# Side-chain swaps in a nanobody against a Longimicrobium TIGR03067 protein

Target, a TIGR03067 domain-containing protein from Longimicrobium: MPDRASAMLRALAGNWRLDPARPELEAVFGDVALTITPGGEVLYAMRDGSAAVELHAVVVIENGRAWMDAGGGEMSPLVLTDDGFLLMDEGEAQAAFVRAR

Starting nanobody (VHH): QVQLQESGGGLVQPGGSLRLSCAASGFTSSTRAYGWFRQAPGKEREFVAASMRFPRSTNYADSVKGRFTISTDNAKNTVYLQMNSLNSGDTAVYYCAAATRLSDEYTSESDYDYWGQGTQVTVSS

Here is the predicted structure of the unmutated complex.
């Protein structure tokens, strides 16, 4: 039977971009796109002027919570809101994403 | 226009611990990573640790992994380096650095565009 972790990963899967209604996010984070697979693999595509970086991470599901693990021992909490935003981290460091087509 | 000020350096016995602080001020909102570097007398400055803001991640030089921990308090714009199990090879001037440009690892000096003045750490012989 499908487990809760698989269902959560399927809900997170897709293409995401920073919320364009919050232009301050691009000023802080640059131009960011995420691709999340149903298996929980993540590709960050980041650009800032002519600089471009792709980074690989994974989604970790633990105790009904989702986390982004990009390595180094710290993980970013992920929350999918009822109105379709993907929130990463908390407080002033929080990034907000909307689905890209 | 980021200013960085290190503190917490000093003399410590082998096996001891020390915590360095780095206060960041100015326009810190565009900072993508903070790093610690060190320079022993007569040697090139070398990478120690980096803390990346987005996505949240850390990198460490192999020589300090498991002994040193970089952390940040974003509310205070302060970066810390907790140094445990110190040995004579850790004696150096330690520099805090901030990066505003995009990089994938933040382990090179050229990734960082703002630097502190340095704080001396001496592990007694």

The site combined a helical patch (target Val28 and Phe29), strands (including Tyr44, Met46, Val53 and Leu55), and loops bearing Gly71, Gly72 and several glutamates. The binder met it with its three variable loops: CDR1 at Arg32, CDR2 at Phe54 through Thr58, and CDR3 at Leu102 and Asp104.

Numbering is sequential along each chain, not by an antibody scheme, and swaps always refer to the binder. All structures and binding effects here are computed estimates awaiting experimental confirmation. The starting design served as the first lead.

## Trial 1: Leu102→Ile

Leu102 in CDR3 rested against target Met46, Arg47, Asp48, Ala51 and Val53. Following this swap, the binder was predicted to bind less tightly than the current lead. No reliable pose emerged, leaving it unclear why so conservative a change hurt here.

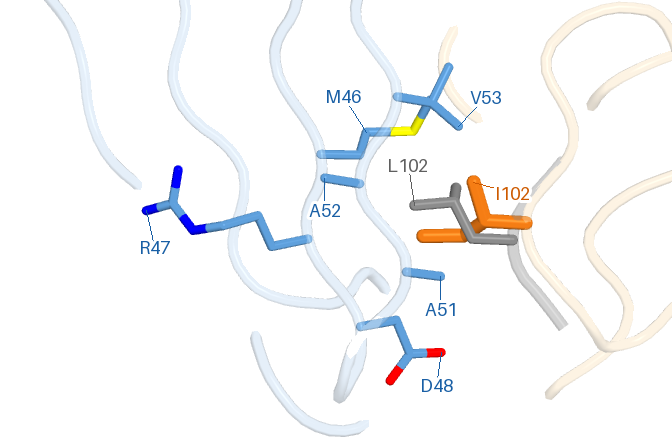
Leu102→Ile near target Met46, Asp48 and Val53, with the old side chain gray, the new one orange and target residues blue. Each close-up shows one of several predicted models, with close polar atoms joined by dashes; the discussion ignores those that don't recur across predictions.

## Trial 2: Pro55→Ile/Arg56→Ser/Leu102→Asn

Pro55 lay against target Tyr44, Leu55 and Ala70, Arg56 formed salt bridges with target Glu74 and Asp89, and Leu102 covered the target's Met46 patch. Compared with the current lead, this variant showed a large loss of predicted affinity. Its placement was uncertain. Losing proline's rigidity, arginine's charge or leucine's hydrophobicity could each have contributed.

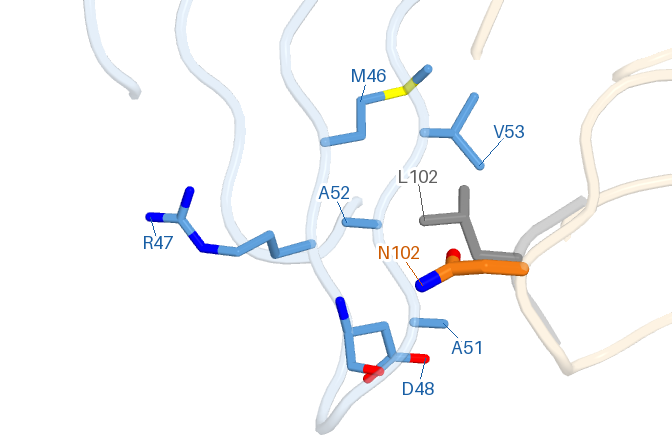
Leu102→Asn near target Met46 and Val53, overlaid on the earlier design's pose.

## Trial 3: Arg32→Ser/Arg56→Lys/Leu102→Asn

Arg32 paired with target Asp48 and hydrogen-bonded to the target's Phe29 backbone. Arg56 reached target Glu74 and Asp89, while Leu102 touched target Met46 and Val53. The swaps severely compromised predicted affinity. The model found no convincing pose, and no single swap could be blamed, though polar asparagine seemed ill suited to a partly greasy patch.

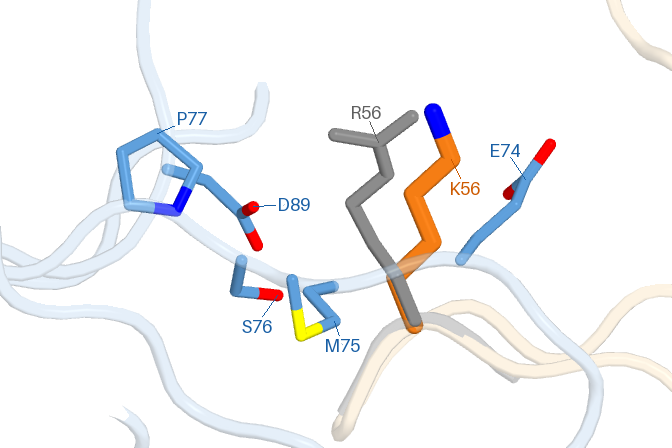
Arg56→Lys near target Glu74 and Asp89, overlaid on the earlier design's pose.

## Trial 4: Asp104→Ser

Asp104 in CDR3 leaned on target Val53. What the swap produced was essentially unaltered predicted binding, so the lead stayed. Serine only grazed target Val53 and Leu55. Aspartate had no charged partner there, which probably made it dispensable.

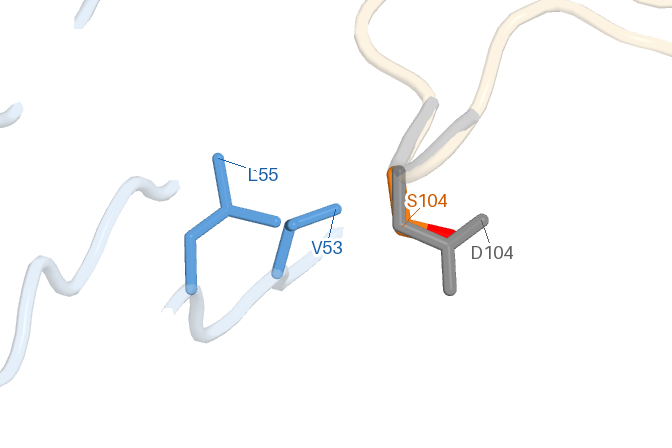
Asp104→Ser beside target Val53 and Leu55.

## Trial 5: Pro55→Met

Pro55 in CDR2 nestled among target Tyr44, Leu55 and Ala70. This variant, assessed against the target, suffered a large loss in predicted affinity. It could not be placed reliably. Methionine is also hydrophobic, so proline's compact ring, or its restraint on the loop backbone, was probably what mattered.

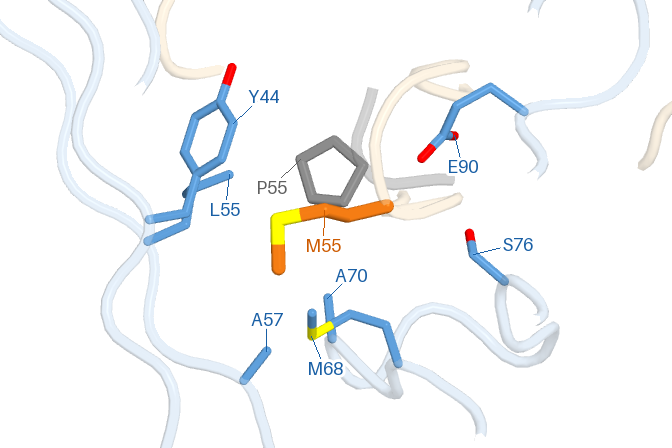
Pro55→Met among target Tyr44, Leu55, Met68 and Ala70.

## Trial 6: Ser103→Met

Ser103 in CDR3 only brushed target Val53. The swap was predicted to be affinity-neutral and was not kept. Methionine made equally little contact, suggesting a peripheral position. Elsewhere, binder Phe54 traded target Val32 and Tyr44 for Val28 and Glu90, binder Arg53 paired with target Glu92, and binder Arg32 lost its backbone hydrogen bond.

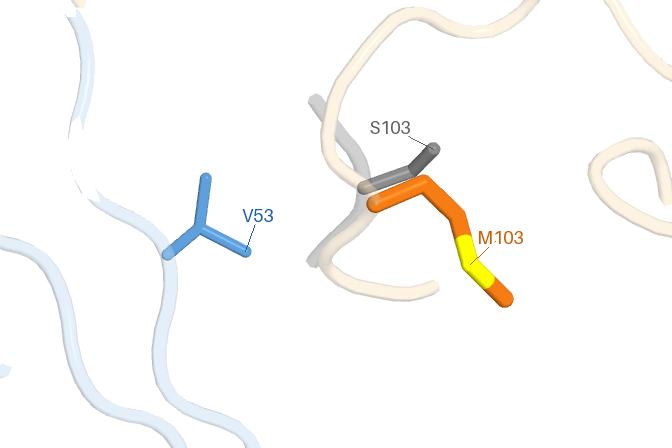
Ser103→Met beside target Val53.

## Trial 7: Arg53→Pro/Pro55→Ile/Leu102→Ile

Arg53 in CDR2 skimmed target Asp89, Pro55 sat against target Tyr44, and Leu102 covered target Met46. Following these swaps, the binder was expected to bind far less tightly. No dependable pose resulted. Adding one proline and removing another may have reshaped CDR2, although Leu102→Ile had also hurt on its own.

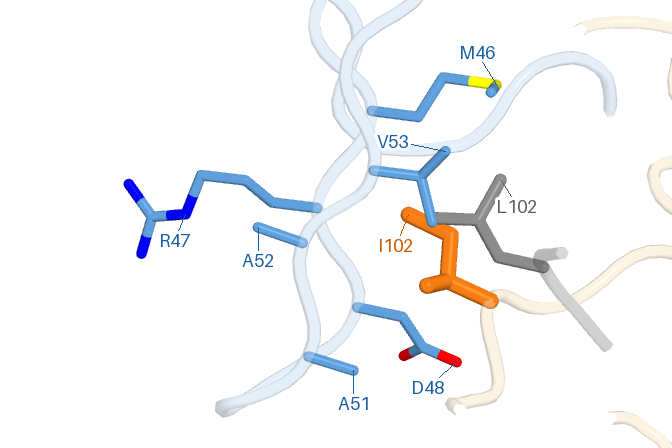
Leu102→Ile near target Met46, Ala51 and Val53.

## Trial 8: Arg32→Tyr/Phe54→Val/Asp104→Met

Arg32 paired with target Asp48, and Asp104 touched target Val53. Phe54 lay among target Phe29, Val32, Tyr44, Met88, Ala95 and Phe97. Relative to the current lead, the variant showed a steep drop in computed affinity. Its pose was unresolved. Valine probably could not fill the aromatic ring's space, but the lost salt bridge was another candidate.

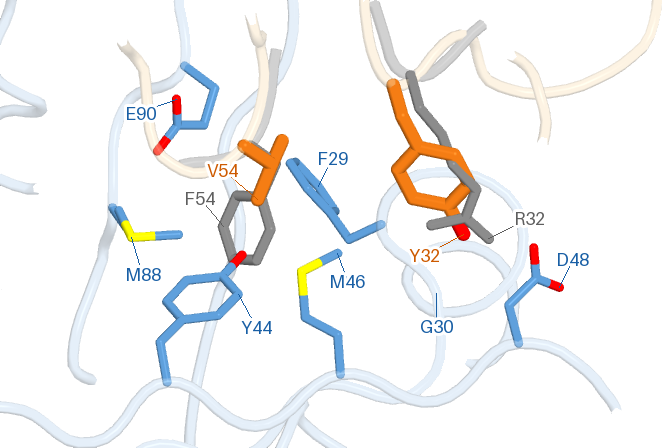
Phe54→Val and Arg32→Tyr near target Phe29, Tyr44 and Asp48.

## Trial 9: Arg32→Val/Ser57→Lys

Arg32 engaged target Asp48 and Phe29, while Ser57 touched target Ala70 and hydrogen-bonded to the target's Gly71 backbone. The pair greatly compromised predicted affinity. No trustworthy pose was found. Valine cannot form a salt bridge, and lysine may have been too long for serine's place.

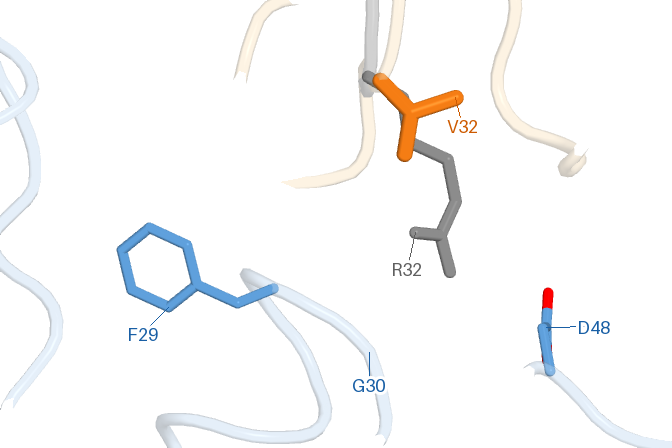
Arg32→Val near target Phe29 and Asp48.

## Trial 10: Arg32→Leu/Thr58→Ala/Leu102→Val

Arg32 paired with target Asp48, Thr58 hydrogen-bonded to the target's Gly72 backbone, and Leu102 covered the target's Met46 patch. What these swaps produced was much weaker predicted binding. The complex was again poorly defined. Every variant lacking a positive charge at binder position 32 had fared badly, but always alongside other swaps.

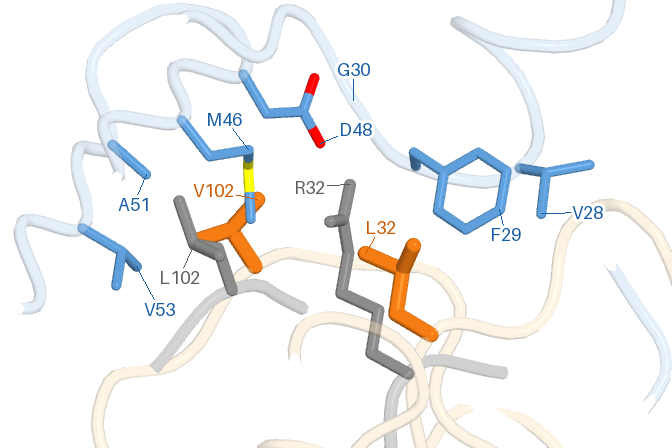
Leu102→Val and Arg32→Leu near target Phe29, Met46, Asp48 and Val53.

## Trial 11: Arg32→Val

This trial changed only Arg32, the CDR1 partner of target Asp48 and the Phe29 backbone. Assessed against the target, the variant showed a large loss in predicted affinity. It had no reliable pose. This swap alone was thus enough for a drop like that of trial 9, suggesting a need for a long, positive side chain near the target's aspartate.

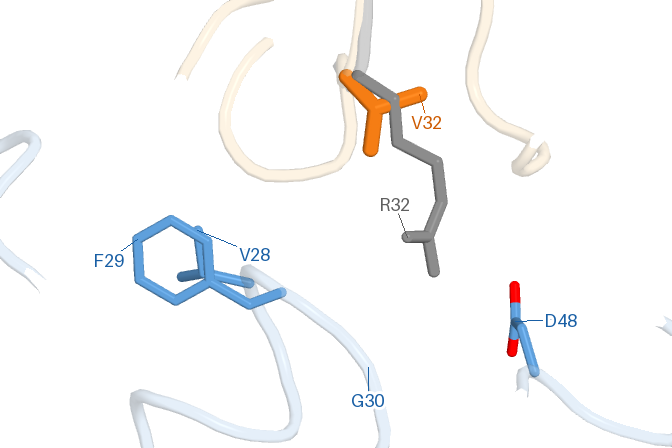
Arg32→Val near target Phe29 and Asp48, overlaid on the earlier design's pose.

## Trial 12: Thr58→Ala/Asp104→Ser

Thr58 in CDR2 hydrogen-bonded to the target's Gly72 backbone, and Asp104 leaned on target Val53. The pair was predicted to be affinity-enhancing and became the current lead.

Ala58 settled against target Gly72 and formed a backbone-to-backbone hydrogen bond with target Gly71, while Ser104 made only glancing contact. Since Asp104→Ser alone had been neutral, alanine was the likelier cause, perhaps by letting the backbones approach. Binder Arg56 also pressed against target Glu74, and binder Phe54 and Arg32 shifted much as in trial 6.

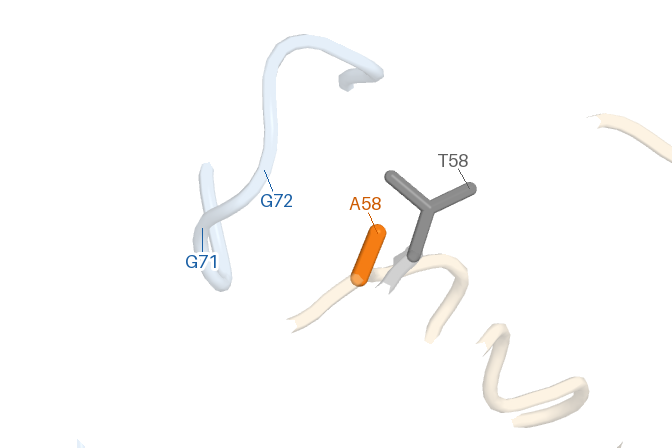
Thr58→Ala beside target Gly71 and Gly72.

## Trial 13: Phe54→Tyr

Phe54 now touched target Val28, Phe29 and Glu90. Following the swap, the binder was predicted to bind more tightly, and it became the current lead. Tyrosine kept those contacts and hydrogen-bonded to target Glu92, while binder Arg56 gained a hydrogen bond to the target's Glu90 backbone. A ring with a polar tip seemed to suit this hydrophobic patch with an acidic rim.

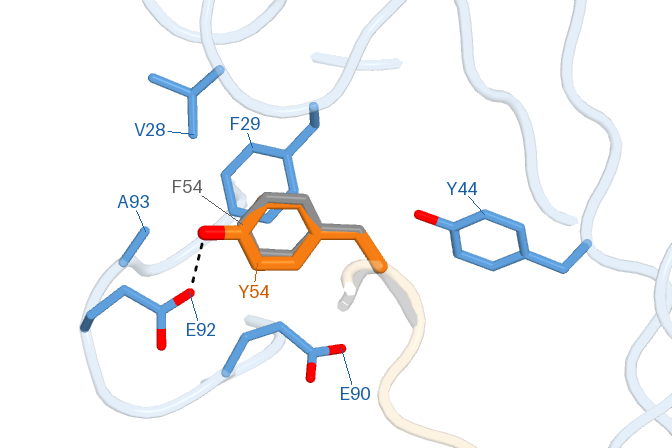
Phe54→Tyr near target Val28, Phe29, Glu90 and Glu92.

## Trial 14: Arg53→Asn/Ser103→Glu

Arg53 lightly touched target Glu90 and Glu92, and Ser103 brushed target Val53. Compared with the current lead, the variant showed a loss of predicted affinity. Asn53 made no lasting contact, and Glu103 remained marginal. These small differences explained little, but making the binder more negative near an acidic surface may have been costly.

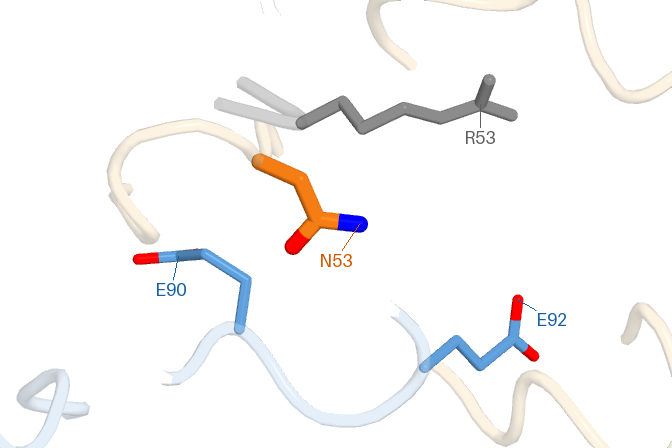
Arg53→Asn near target Glu90 and Glu92.

## Trial 15: Ser57→Phe/Leu102→Ile

Ser57 rested on target Ala70, and Leu102 spanned target Met46, Arg47, Asp48, Ala51, Ala52 and Val53. The swaps compromised predicted affinity. Both new residues kept the old partners, but binder Ala58 lost its bond to target Gly71, Pro55 left target Ala70, and Arg32 sat less snugly against target Asp48. Bulky phenylalanine may have displaced CDR2, though its effect was not isolated.

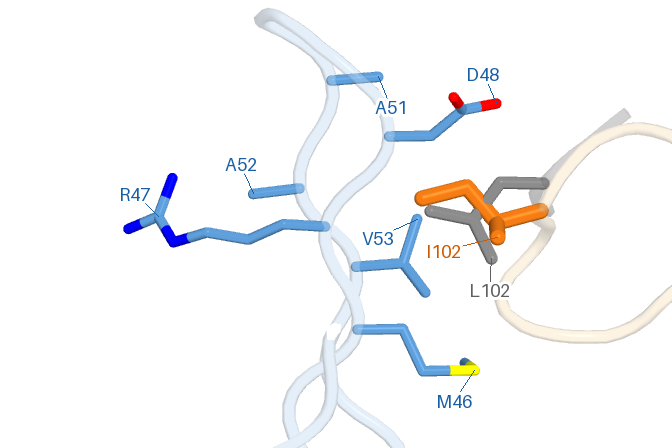
Leu102→Ile against target Met46, Ala52 and Val53.

## Trial 16: Pro55→Leu/Arg56→Lys

Pro55 touched target Tyr44, Leu55, Met68 and Ala70. Arg56 formed a salt bridge with target Glu74 and hydrogen bonds with target Glu90. What the pair produced was far weaker predicted binding.

Leu55 of the binder lost target Met68. Lys56 still touched target Glu74 and bonded through its backbone to target Gly72, but gave up the salt bridge and target Glu90. Binder Tyr54, Ser57 and Ala58 also lost contacts, suggesting that the whole loop had slipped.

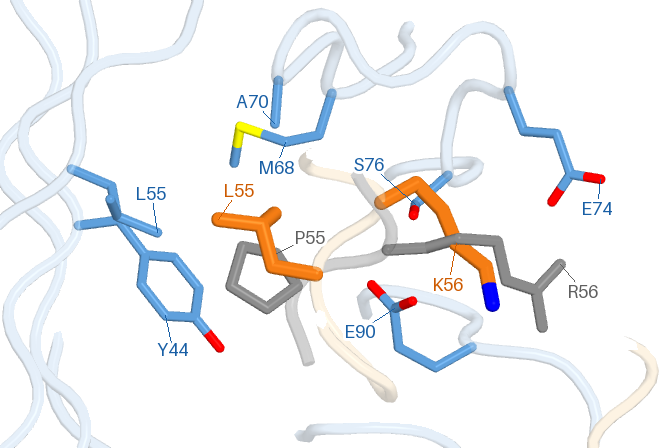
Arg56→Lys and Pro55→Leu near target Tyr44, Met68, Glu74 and Glu90.

## Trial 17: Tyr54→Arg

Tyr54 lay against target Val28, Phe29 and Glu90 and hydrogen-bonded to target Glu92. Assessed against the target, this variant showed a loss in predicted affinity. Yet arginine kept the first three partners, formed a salt bridge with target Glu92 and added hydrogen bonds involving backbone atoms. The contacts did not explain the loss, though a flexible, charged chain may cover this patch less well than a ring.

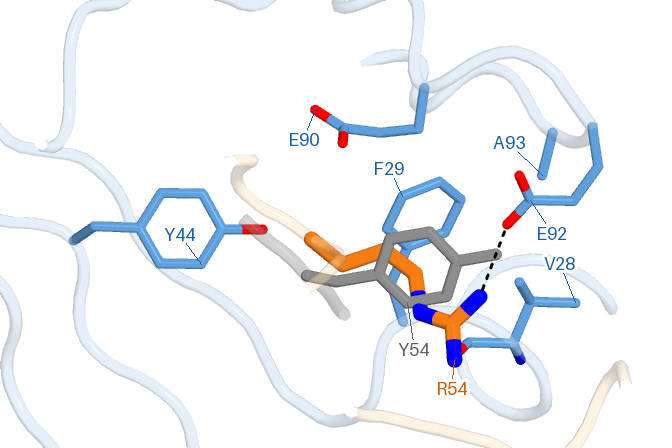
Tyr54→Arg near target Val28, Phe29, Glu90 and Glu92.

## Trial 18: Thr31→Ile/Arg32→Lys/Leu102→Ile

Thr31 in CDR1 had no consistent target contact, Arg32 paired with target Asp48, and Leu102 covered the target's Met46 patch. The combination was predicted to be affinity-enhancing and became the current lead.

Ile31 stayed clear of the target, Lys32 only grazed target Asp48, and Ile102 kept leucine's partners. Nothing here accounted for the gain. Still, the salt bridge was evidently dispensable with lysine's charge nearby, and Ile102, unhelpful earlier, was acceptable in this setting.

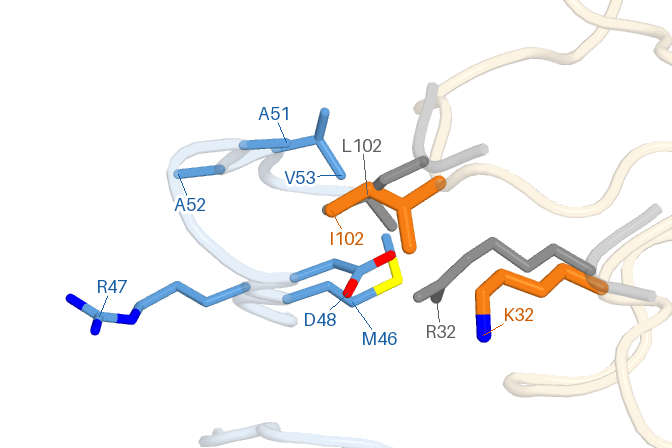
Leu102→Ile and Arg32→Lys near target Met46, Asp48 and Val53.

## Trial 19: Tyr54→Gln/Pro55→Val

Tyr54 touched target Val28, Phe29 and Glu90, and Pro55 met target Tyr44, Leu55, Met68 and Ala70. Following these swaps, the binder was predicted to bind much less tightly.

Gln54 kept only target Phe29, while Val55 touched target Tyr44 and Glu90. Binder Met52 reached target Met46, but in the framework Asn74 lost target Glu92 and Asp73 came close to that like charge. Removing both rings probably let the binder shift unfavorably.

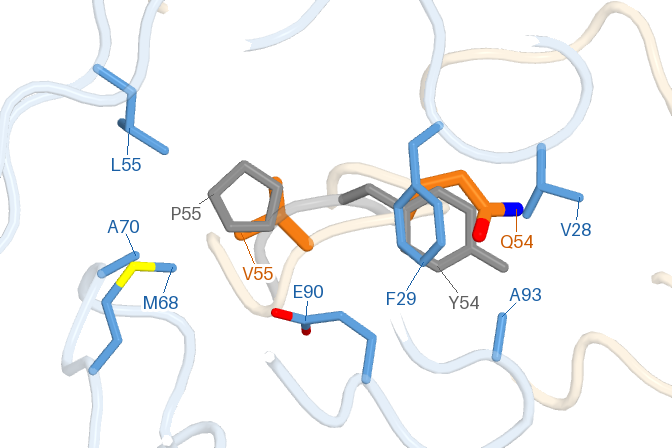
Tyr54→Gln and Pro55→Val near target Val28, Phe29, Leu55 and Glu90.

## The resulting design

The best design came from trial 18 and carried Thr31→Ile/Arg32→Lys/Phe54→Tyr/Thr58→Ala/Leu102→Ile/Asp104→Ser. It was predicted to bind far better than the start, with moderate confidence in the modelled interface.

Final sequence: QVQLQESGGGLVQPGGSLRLSCAASGFTSSIKAYGWFRQAPGKEREFVAASMRYPRSANYADSVKGRFTISTDNAKNTVYLQMNSLNSGDTAVYYCAAATRISSEYTSESDYDYWGQGTQVTVSS

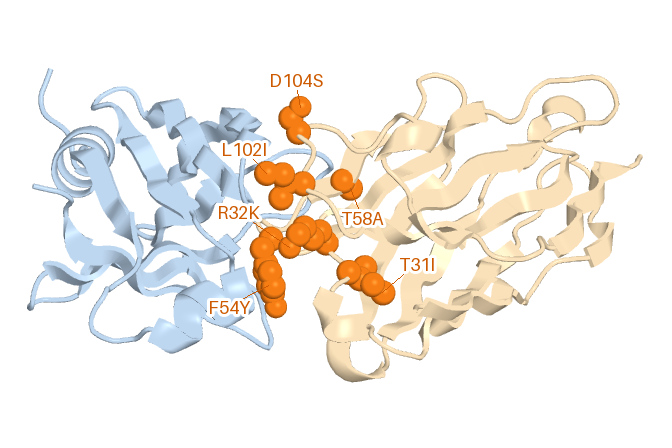
The whole final complex, with the target pale blue, the binder pale orange and side chains that differ from the start as orange spheres.

## What this target wants from a binder

The predictions favored an interface carried by CDR2. Binder position 54 preferred an aromatic ring against target Val28, Phe29 and Glu90, ideally tyrosine, although its hydrogen bond to target Glu92 did not persist in the final model. Position 55 favored proline against target Tyr44, Leu55, Met68 and Ala70. Arginine at 56 paired with target Glu74 and Glu90, and small residues at 57 and 58 suited the target's Ala70–Gly72 loop, though swaps at these three positions were never tested singly.

Outside CDR2, the predictions favored leucine or isoleucine at binder position 102, depending on context, to cover target Met46 and Val53. They also favored a positive residue at 32, near target Asp48. Positions 103 and 104 tolerated some change.

The models argued against replacing Pro55, removing the ring at 54 or neutralizing position 32, and more tentatively against bulk at 57 or extra negative charge facing this acidic site.